# Designing a nanobody against a winged helix-turn-helix protein

The starting design is a 119-residue nanobody that lies across strands of its target, a winged helix-turn-helix domain-containing protein from Actinomycetes, and reaches toward a neighbouring helix. Every structure and binding effect here is computed; nothing is measured.

Target: MEPEELTGAALLAACSALANPHRLRILGALADGRQYVSLLARQLGMSRPLLHMHLQKLQAAGLVTGSLELSEDGKAVKYFDAVPFALEITPQIVKSALPTLPDTATTAADPEKEASLCPPPTPECCSSSVSSS

Starting binder: QVQLVESGGGLVQAGGSLRLSCAASGSISGIIIEGWYRQAPGKQRELVAAIDSSGSTLYADSVKGRFTISRDNAKNTVYLQMNSLKPGDTAVYYCNLEREVGGDYEDYWGQGTQVTVSS

Here is the predicted structure of the unmutated complex.
């Protein structure tokens, strides 16, 4: 695949993955080179289950890659490395990505949160009235 | 606790094939890496092949192109397909499962299965 095509799905996944302080710190720690999970967790002061969850989200968005390597002890170990991504986000790039954007109605269709974009007294209008600002 | 049971070893002539199986049972959530290691008499245990939860693989140089590791998630079983076997592949093969539960890394090994390749 040629690298410069930014689909709406890829744009949304990258933005979602980047919207978390833990994941930004993980990416920053990986900027200096690849790391295995236990060392990265120690460096970040993060539990390994929490780190693993965040690494999975970053990997699903294509922002990190995991690989198996042979350690000096002769054991297979999992390393993560940051993908050398560079995102340019402008209104024109977003416009070009719209045809491949996943259906956003399901985001507003969380049954427990259908009023997330609506004022509380009139819930039926909020999803169609996302304020254009 | 995880229990690992290897099977599929045996005697085979050089150039032949075997498929090893490693069935995991018990509490098997949180798997990070599964793999096969081997130990020949008088030698240290060495990695043969590994597979992670995302399907990425690693092979020792001595087996690359001849061996294939795979996983059947429904059966919690990891396989090692060994083709073009050589007498130097003779060893006890151990499966290994590494997982993380509750912040702890846990490391499990099978009892081993003998593979003997006759010339």

Numbering runs sequentially along each chain, without an antibody scheme. Target residues are labelled as such; all others, and all mutations, belong to the binder.

Ile33, Tyr37, Leu47 and Leu58 cover target strands around Leu68, Leu70 and Ala76. Asp52 forms a salt bridge with target Lys78, and Asp107 with target Lys75. In CDR3, Glu100 and Tyr105 rest against target Arg48.

## 1. Positions 58, 96 and 100

Q: Leu58 packs against target Leu68, Glu69 and Leu70, Asn96 grazes target Lys75, and Glu100 meets target Arg48 and Pro49. What do p.Leu58Val, p.Asn96Ser and p.Glu100Tyr do?

A: The modelled interface deteriorates, and no reliable pose emerges. Shortening Leu58 or removing an acid beside an arginine could be responsible. The start remains the running best.

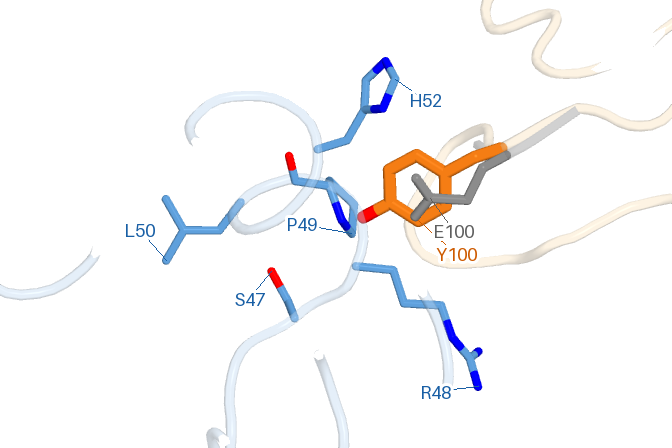
The p.Glu100Tyr mutation overlaid on the earlier pose near target Arg48 and Pro49, with the old side chain gray, the new orange and target residues blue. Throughout, dashed lines are the polar contacts of just the one model drawn; the text goes by what most predictions agree on, which may be fewer bonds.

## 2. Positions 33, 52, 56 and 58

Q: Ile33, Asp52 and Leu58 all contact target Leu68, which Ser56 only brushes. How do p.Ile33Glu, p.Asp52Glu, p.Ser56Thr and p.Leu58Phe fare?

A: Together they are predicted to be harmful, leaving the binder's placement uncertain. Putting a charge against a hydrophobic patch is one plausible cost.

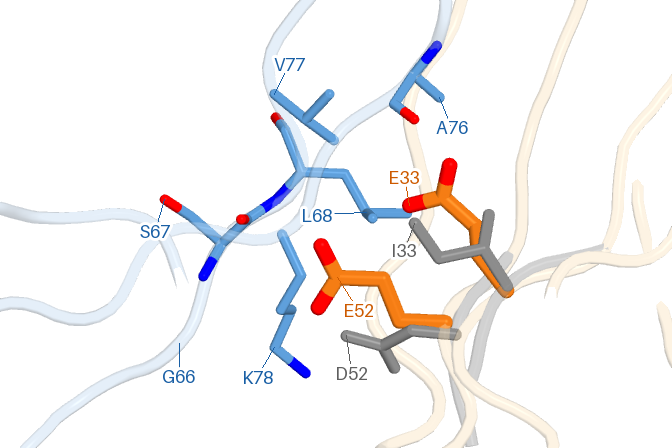
Mutations p.Ile33Glu and p.Asp52Glu overlaid on the earlier pose, near target Leu68, Val77 and Lys78.

## 3. Position 56

Q: Ser56 in CDR2 lightly touches target Gly66 and Leu68. What follows from p.Ser56Asn?

A: The modelled interface improves, making this the running best. Asn56 hydrogen-bonds to the backbone of target Gly66, although Glu100 loses touch with target Pro49. The longer amide probably reaches a strand backbone that serine cannot.

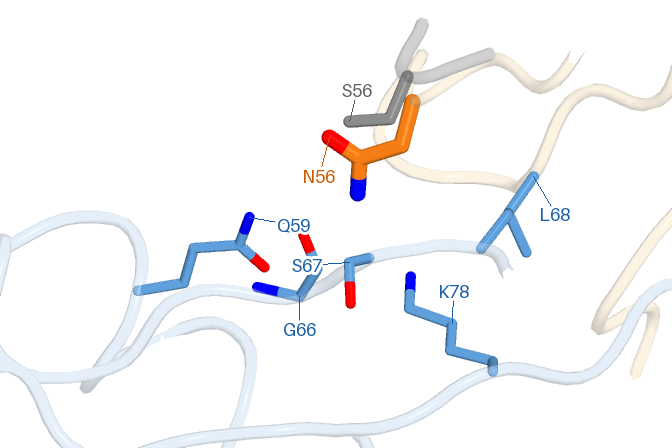
The p.Ser56Asn mutation beside target Gly66, Ser67 and Leu68.

## 4. Positions 50, 57 and 100

Q: Ala50 and Thr57 skim target Leu68, while Glu100 now forms a salt bridge with target Arg48. What about p.Ala50Gly, p.Thr57Ser and p.Glu100Gly?

A: The variant is predicted to be harmful and has no dependable pose. Glycine cannot keep the salt bridge, and the added flexibility may also hurt.

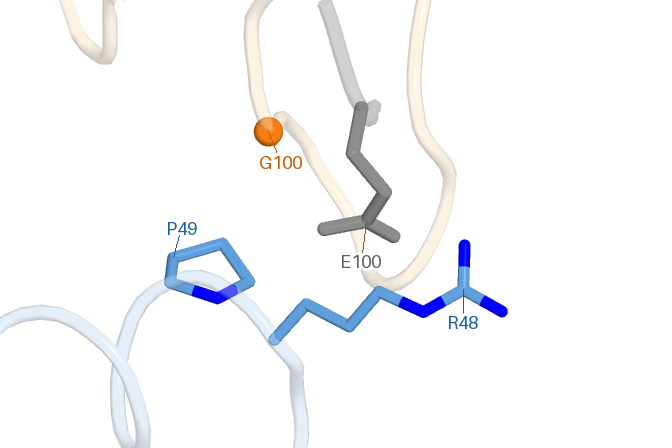
The p.Glu100Gly mutation near target Arg48 and Pro49.

## 5. Positions 56, 58 and 103

Q: Asn56 bonds to target Gly66, Leu58 lies along target Leu68 to Leu70, and Gly103 grazes target Arg48. What happens with p.Asn56Phe, p.Leu58Trp and p.Gly103Tyr?

A: The modelled interface deteriorates sharply, with no clear placement. Phenylalanine cannot make asparagine's hydrogen bond, and three large rings may crowd the site.

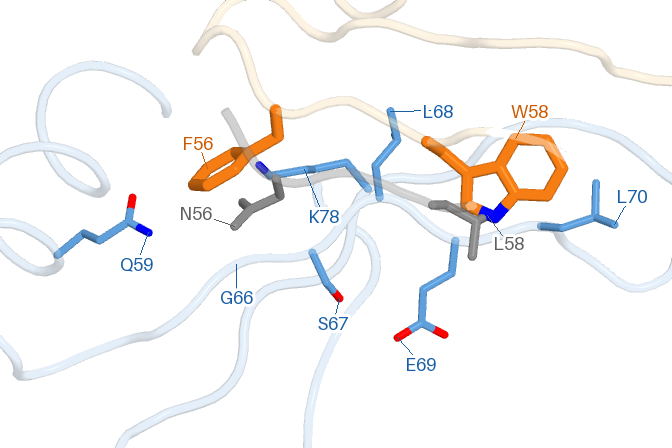
Mutations p.Leu58Trp and p.Asn56Phe beside target Gly66 through Leu70.

## 6. Positions 52, 56 and 58

Q: These CDR2 residues contact target Lys78, Gly66 and Leu68 to Leu70, respectively. What comes of p.Asp52Glu, p.Asn56Thr and p.Leu58Phe?

A: They are predicted to be very harmful, and the pose is unresolved. Each keeps its broad chemical class, suggesting that shape matters somewhere along this stretch.

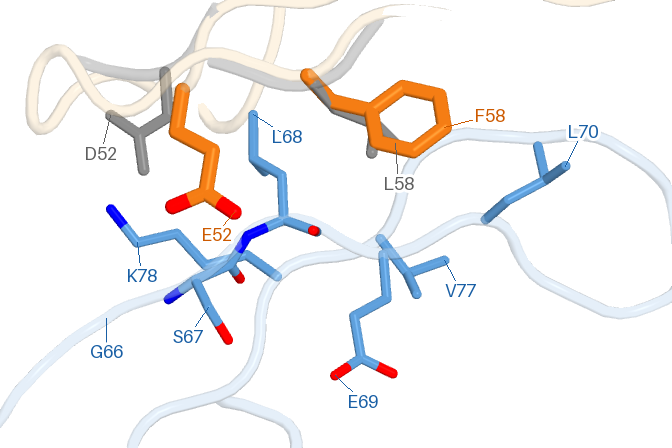
Mutations p.Leu58Phe and p.Asp52Glu overlaid on the earlier pose, near target Leu68, Leu70 and Lys78.

## 7. Positions 31, 53, 54 and 101

Q: Ile31, Ser53 and Val101 make no lasting contact, and Ser54 brushes target Gln59 and Lys78. What do p.Ile31Leu, p.Ser53Asp, p.Ser54Asp and p.Val101Ala bring?

A: The set is predicted to be helpful and becomes the running best. Leu31 settles against target Val37 and His52. Both new aspartates form salt bridges with target Lys78, and Asp54 hydrogen-bonds to target Gln59; Ala101 makes no stable contact. Leu58 gains target Ala76, while Trp109 leaves target Lys75. Extra packing and charge pairing probably both contribute.

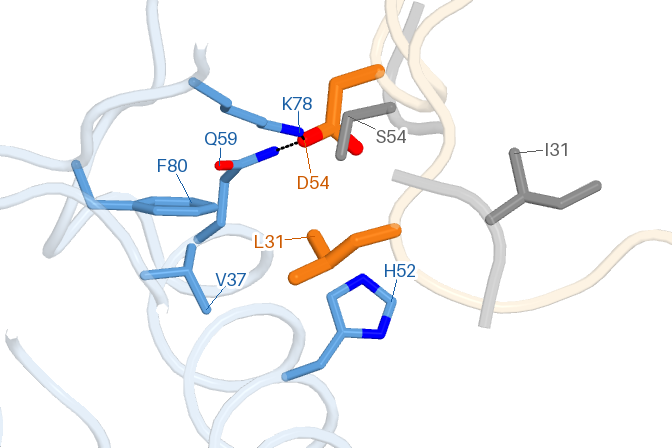
Mutations p.Ser54Asp and p.Ile31Leu with target Val37, His52, Gln59 and Lys78.

## 8. Positions 96, 100 and 107

Q: Asn96 hydrogen-bonds to target Lys75, Glu100 pairs with target Arg48, and Asp107 with target Lys75. How do p.Asn96Tyr, p.Glu100Ser and p.Asp107Leu compare?

A: The modelled interface deteriorates. Tyr96 only grazes target Ala76, Ser100 still touches target Arg48, and Leu107 has no steady partner. Losing two salt bridges and a hydrogen bond is a likely cause, though Leu31 also slips off target Val37 and His52.

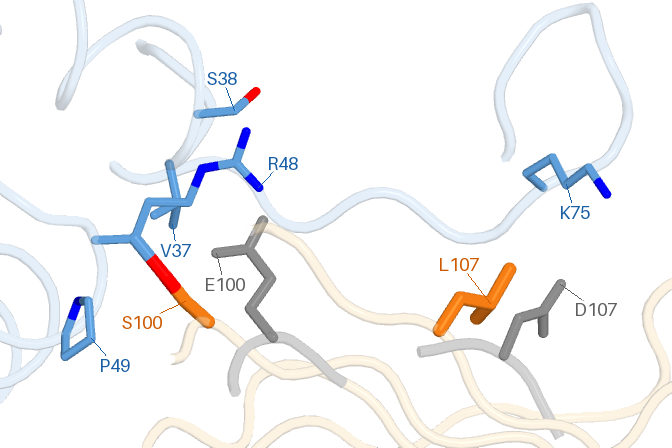
Mutations p.Glu100Ser and p.Asp107Leu near target Arg48 and Lys75.

## 9. Positions 33, 58 and 105

Q: Ile33 covers target Leu68, Ala76 and Val77, Leu58 covers target Leu68 to Leu70 and Ala76, and Tyr105 skims target Arg48. What of p.Ile33Val, p.Leu58Ile and p.Tyr105Glu?

A: The combination is predicted to be harmless but no advance, so the running best stands. Val33 keeps only target Leu68, Ile58 loses only target Ala76, and Glu105 finds no regular partner. Similar aliphatic side chains seem to cover the patch adequately.

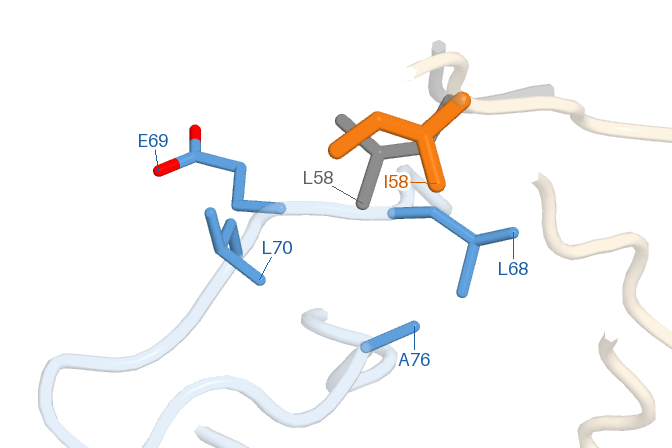
The p.Leu58Ile mutation against target Leu68, Glu69, Leu70 and Ala76.

## 10. Positions 98, 99 and 100

Q: In CDR3, Glu98 pairs with target Lys75, Arg99 has no steady contact, and Glu100 pairs with target Arg48. What results from p.Glu98Phe, p.Arg99Gln and p.Glu100Asp?

A: The modelled interface improves greatly, giving a new running best. Asp100 keeps the packing and salt bridge with target Arg48, while Phe98 and Gln99 make no lasting contact. These contacts do not explain the gain; a change in loop shape might.

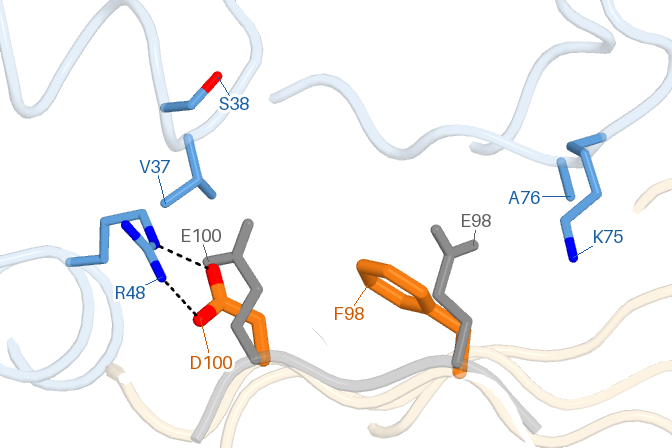
Mutations p.Glu100Asp and p.Glu98Phe near target Arg48 and Lys75.

## 11. Position 52

Q: Asp52 packs against target Leu68 and Lys78 and forms a salt bridge with the lysine. What does p.Asp52Thr do?

A: It is predicted to be very harmful. Thr52 keeps the packing without the salt bridge, and hydrogen bonds from Asn96 to target Lys75 and from Gly102 to target Arg48 disappear. The aspartate may help position the whole binder.

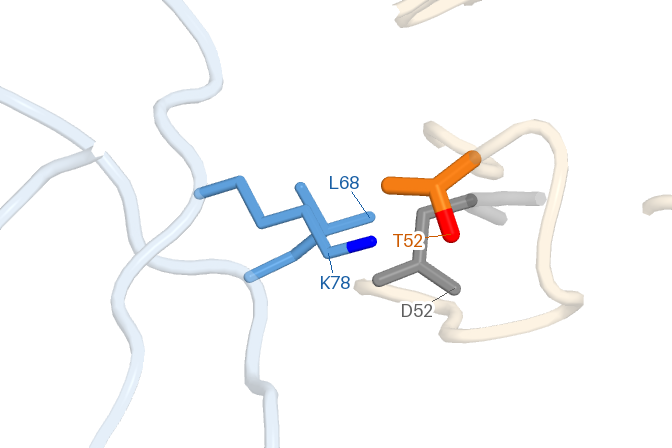
The p.Asp52Thr mutation beside target Leu68 and Lys78.

## 12. Positions 33, 52, 53 and 107

Q: Ile33 sits on the target strands, Asp52 and Asp53 pair with target Lys78, and Asp107 with target Lys75. Asp53 also bonds to target Gln56. How do p.Ile33Glu, p.Asp52Glu, p.Asp53Gly and p.Asp107Ser fare?

A: The modelled interface deteriorates severely, and no trustworthy pose remains. Two lysine partners are removed, another is lengthened and a hydrophobic contact becomes charged; any could contribute.

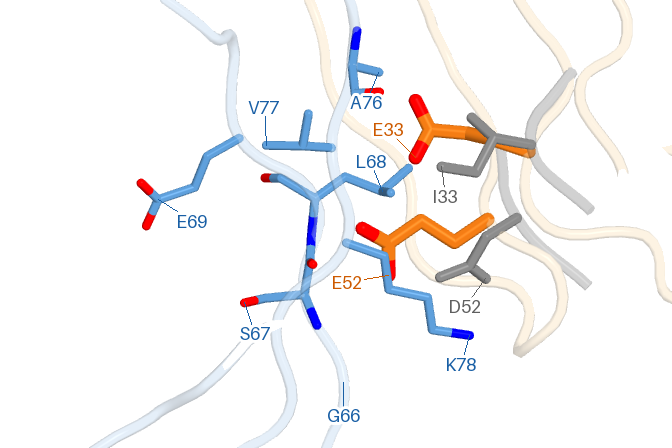
Mutations p.Ile33Glu and p.Asp52Glu overlaid on the earlier pose, near target Leu68, Ala76 and Lys78.

## 13. Position 52

Q: Asp52 contacts target Leu68 and pairs with target Lys78. What does p.Asp52Glu do alone?

A: This too is predicted to be very harmful, with no convincing pose. The charge is unchanged, so the extra methylene probably misplaces the carboxylate. This mutation could be enough to explain variants 2, 6 and 12.

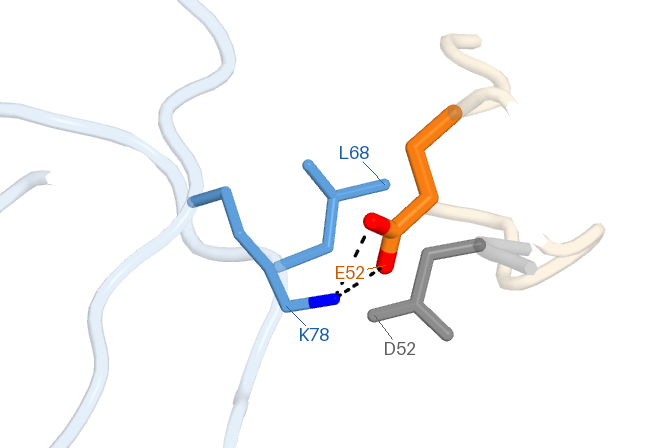
The p.Asp52Glu mutation near target Leu68 and Lys78.

## 14. Positions 30, 52 and 100

Q: Gly30 grazes target His52, Asp52 pairs with target Lys78, and Asp100 with target Arg48. What follows from p.Gly30Asn, p.Asp52Phe and p.Asp100Glu?

A: A steep deterioration of the modelled interface leaves the placement undetermined. Phe52 is the main suspect, having neither aspartate's charge nor its small size, but it is not tested alone.

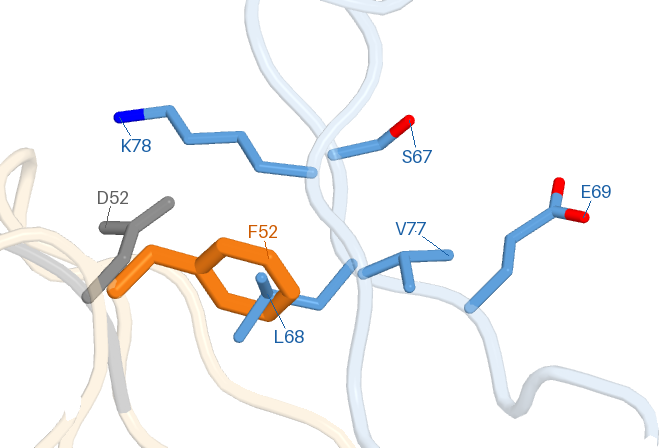
The p.Asp52Phe mutation overlaid on the earlier pose, near target Leu68 and Lys78.

## 15. Positions 53, 58, 105 and 107

Q: Asp53 and Asp107 pair with target Lys78 and Lys75, Leu58 lies on the target strands, and Tyr105 rests on target Arg48. What about p.Asp53Tyr, p.Leu58Tyr, p.Tyr105Phe and p.Asp107Tyr?

A: The variant is predicted to be very harmful. Every ring finds a surface: Tyr53 on target His52, Tyr58 on target Leu68 to Leu70, Phe105 on target Ser38 and Tyr107 on target Lys75. That packing apparently cannot replace two salt bridges and the lost hydrogen bonds to target Gln56 and Gln59.

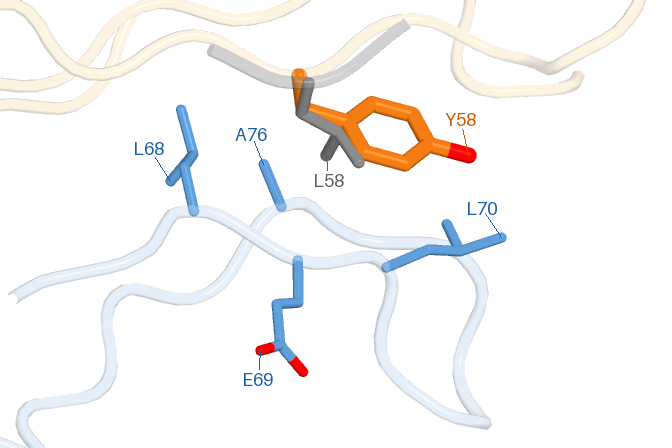
The p.Leu58Tyr mutation beside target Leu68, Glu69, Leu70 and Ala76.

## 16. Position 105

Q: Tyr105 in CDR3 packs against target Arg48. What is the effect of p.Tyr105Ile?

A: The modelled interface deteriorates. Ile105 makes no steady contact, and a flat ring probably suits the arginine better. In variant 9, where replacement was tolerated, the tyrosine had little contact to lose.

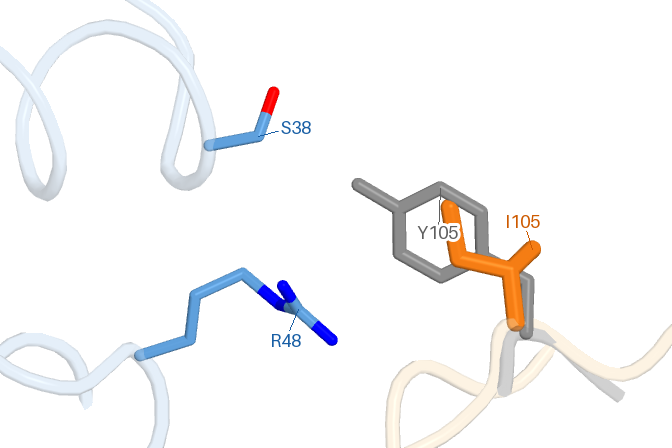
The p.Tyr105Ile mutation near target Ser38 and Arg48.

## 17. Position 30

Q: Gly30 in CDR1 lightly touches target His52. How does p.Gly30Leu compare?

A: It is predicted to be harmful. Leu30 packs against target Pro49 and His52, but Leu31 loses target Val37, His52 and Lys78. The new side chain seems to displace a more useful neighbour.

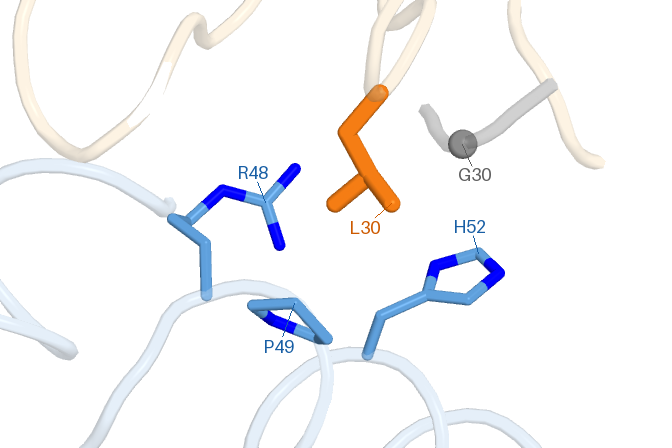
The p.Gly30Leu mutation with target Arg48, Pro49 and His52.

## 18. Position 31

Q: Leu31 packs against target Val37, His52 and Lys78. What happens with p.Leu31Ala?

A: The modelled interface deteriorates. Ala31 holds none of these contacts, probably being too short. Ile32 and Ile33 now touch target Lys78, but the hydrogen bonds from Asn96 and Gly102 are lost.

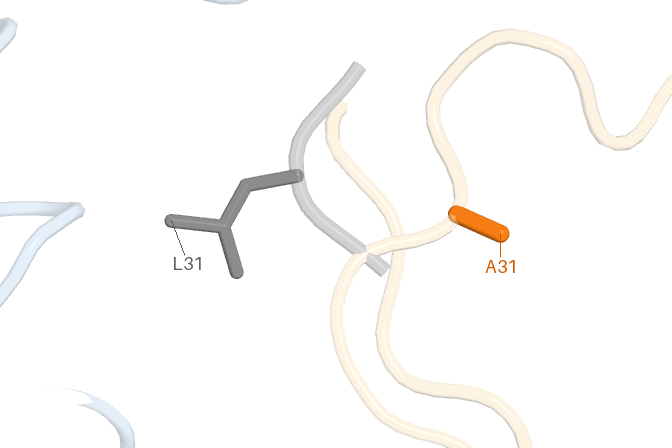
The p.Leu31Ala mutation, with the old binder overlaid on the new pose and no target residue close enough to draw.

## The overall best design

Variant 10 is the best. It carries p.Ile31Leu, p.Ser53Asp, p.Ser54Asp, p.Ser56Asn, p.Glu98Phe, p.Arg99Gln, p.Glu100Asp and p.Val101Ala. Its modelled interface is far better than the starting one, though predicted with only moderate confidence.

Final binder: QVQLVESGGGLVQAGGSLRLSCAASGSISGLIIEGWYRQAPGKQRELVAAIDDDGNTLYADSVKGRFTISRDNAKNTVYLQMNSLKPGDTAVYYCNLFQDAGGDYEDYWGQGTQVTVSS

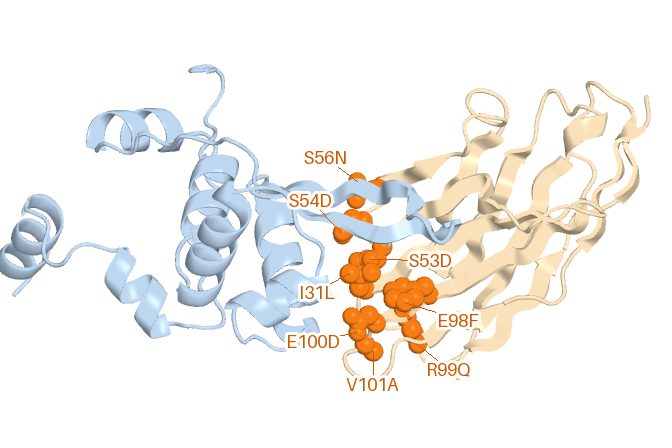
The final complex, with the target pale blue, the binder pale orange and side chains that differ from the start as orange spheres.

## What this target wants

The predictions favor acids facing the target's basic residues: Asp52, Asp53 and Asp54 around target Lys78, Asp100 at target Arg48, and Asp107 at target Lys75. The evidence is clearest for Asp52, where even glutamate is strongly disfavored.

They also favor Asn56 for the backbone of target Gly66, Tyr105 against target Arg48, and Leu31 against target Val37 and His52, with room left by Gly30. Medium aliphatic side chains at 33 and 58 suit the patch around target Leu68.

The predictions argue against replacing Asp52, enlarging Gly30, shrinking Leu31 or trading salt bridges for packing. Aromatics at 58 and glutamate at 33 also appear unfavorable, but are only tried alongside other mutations.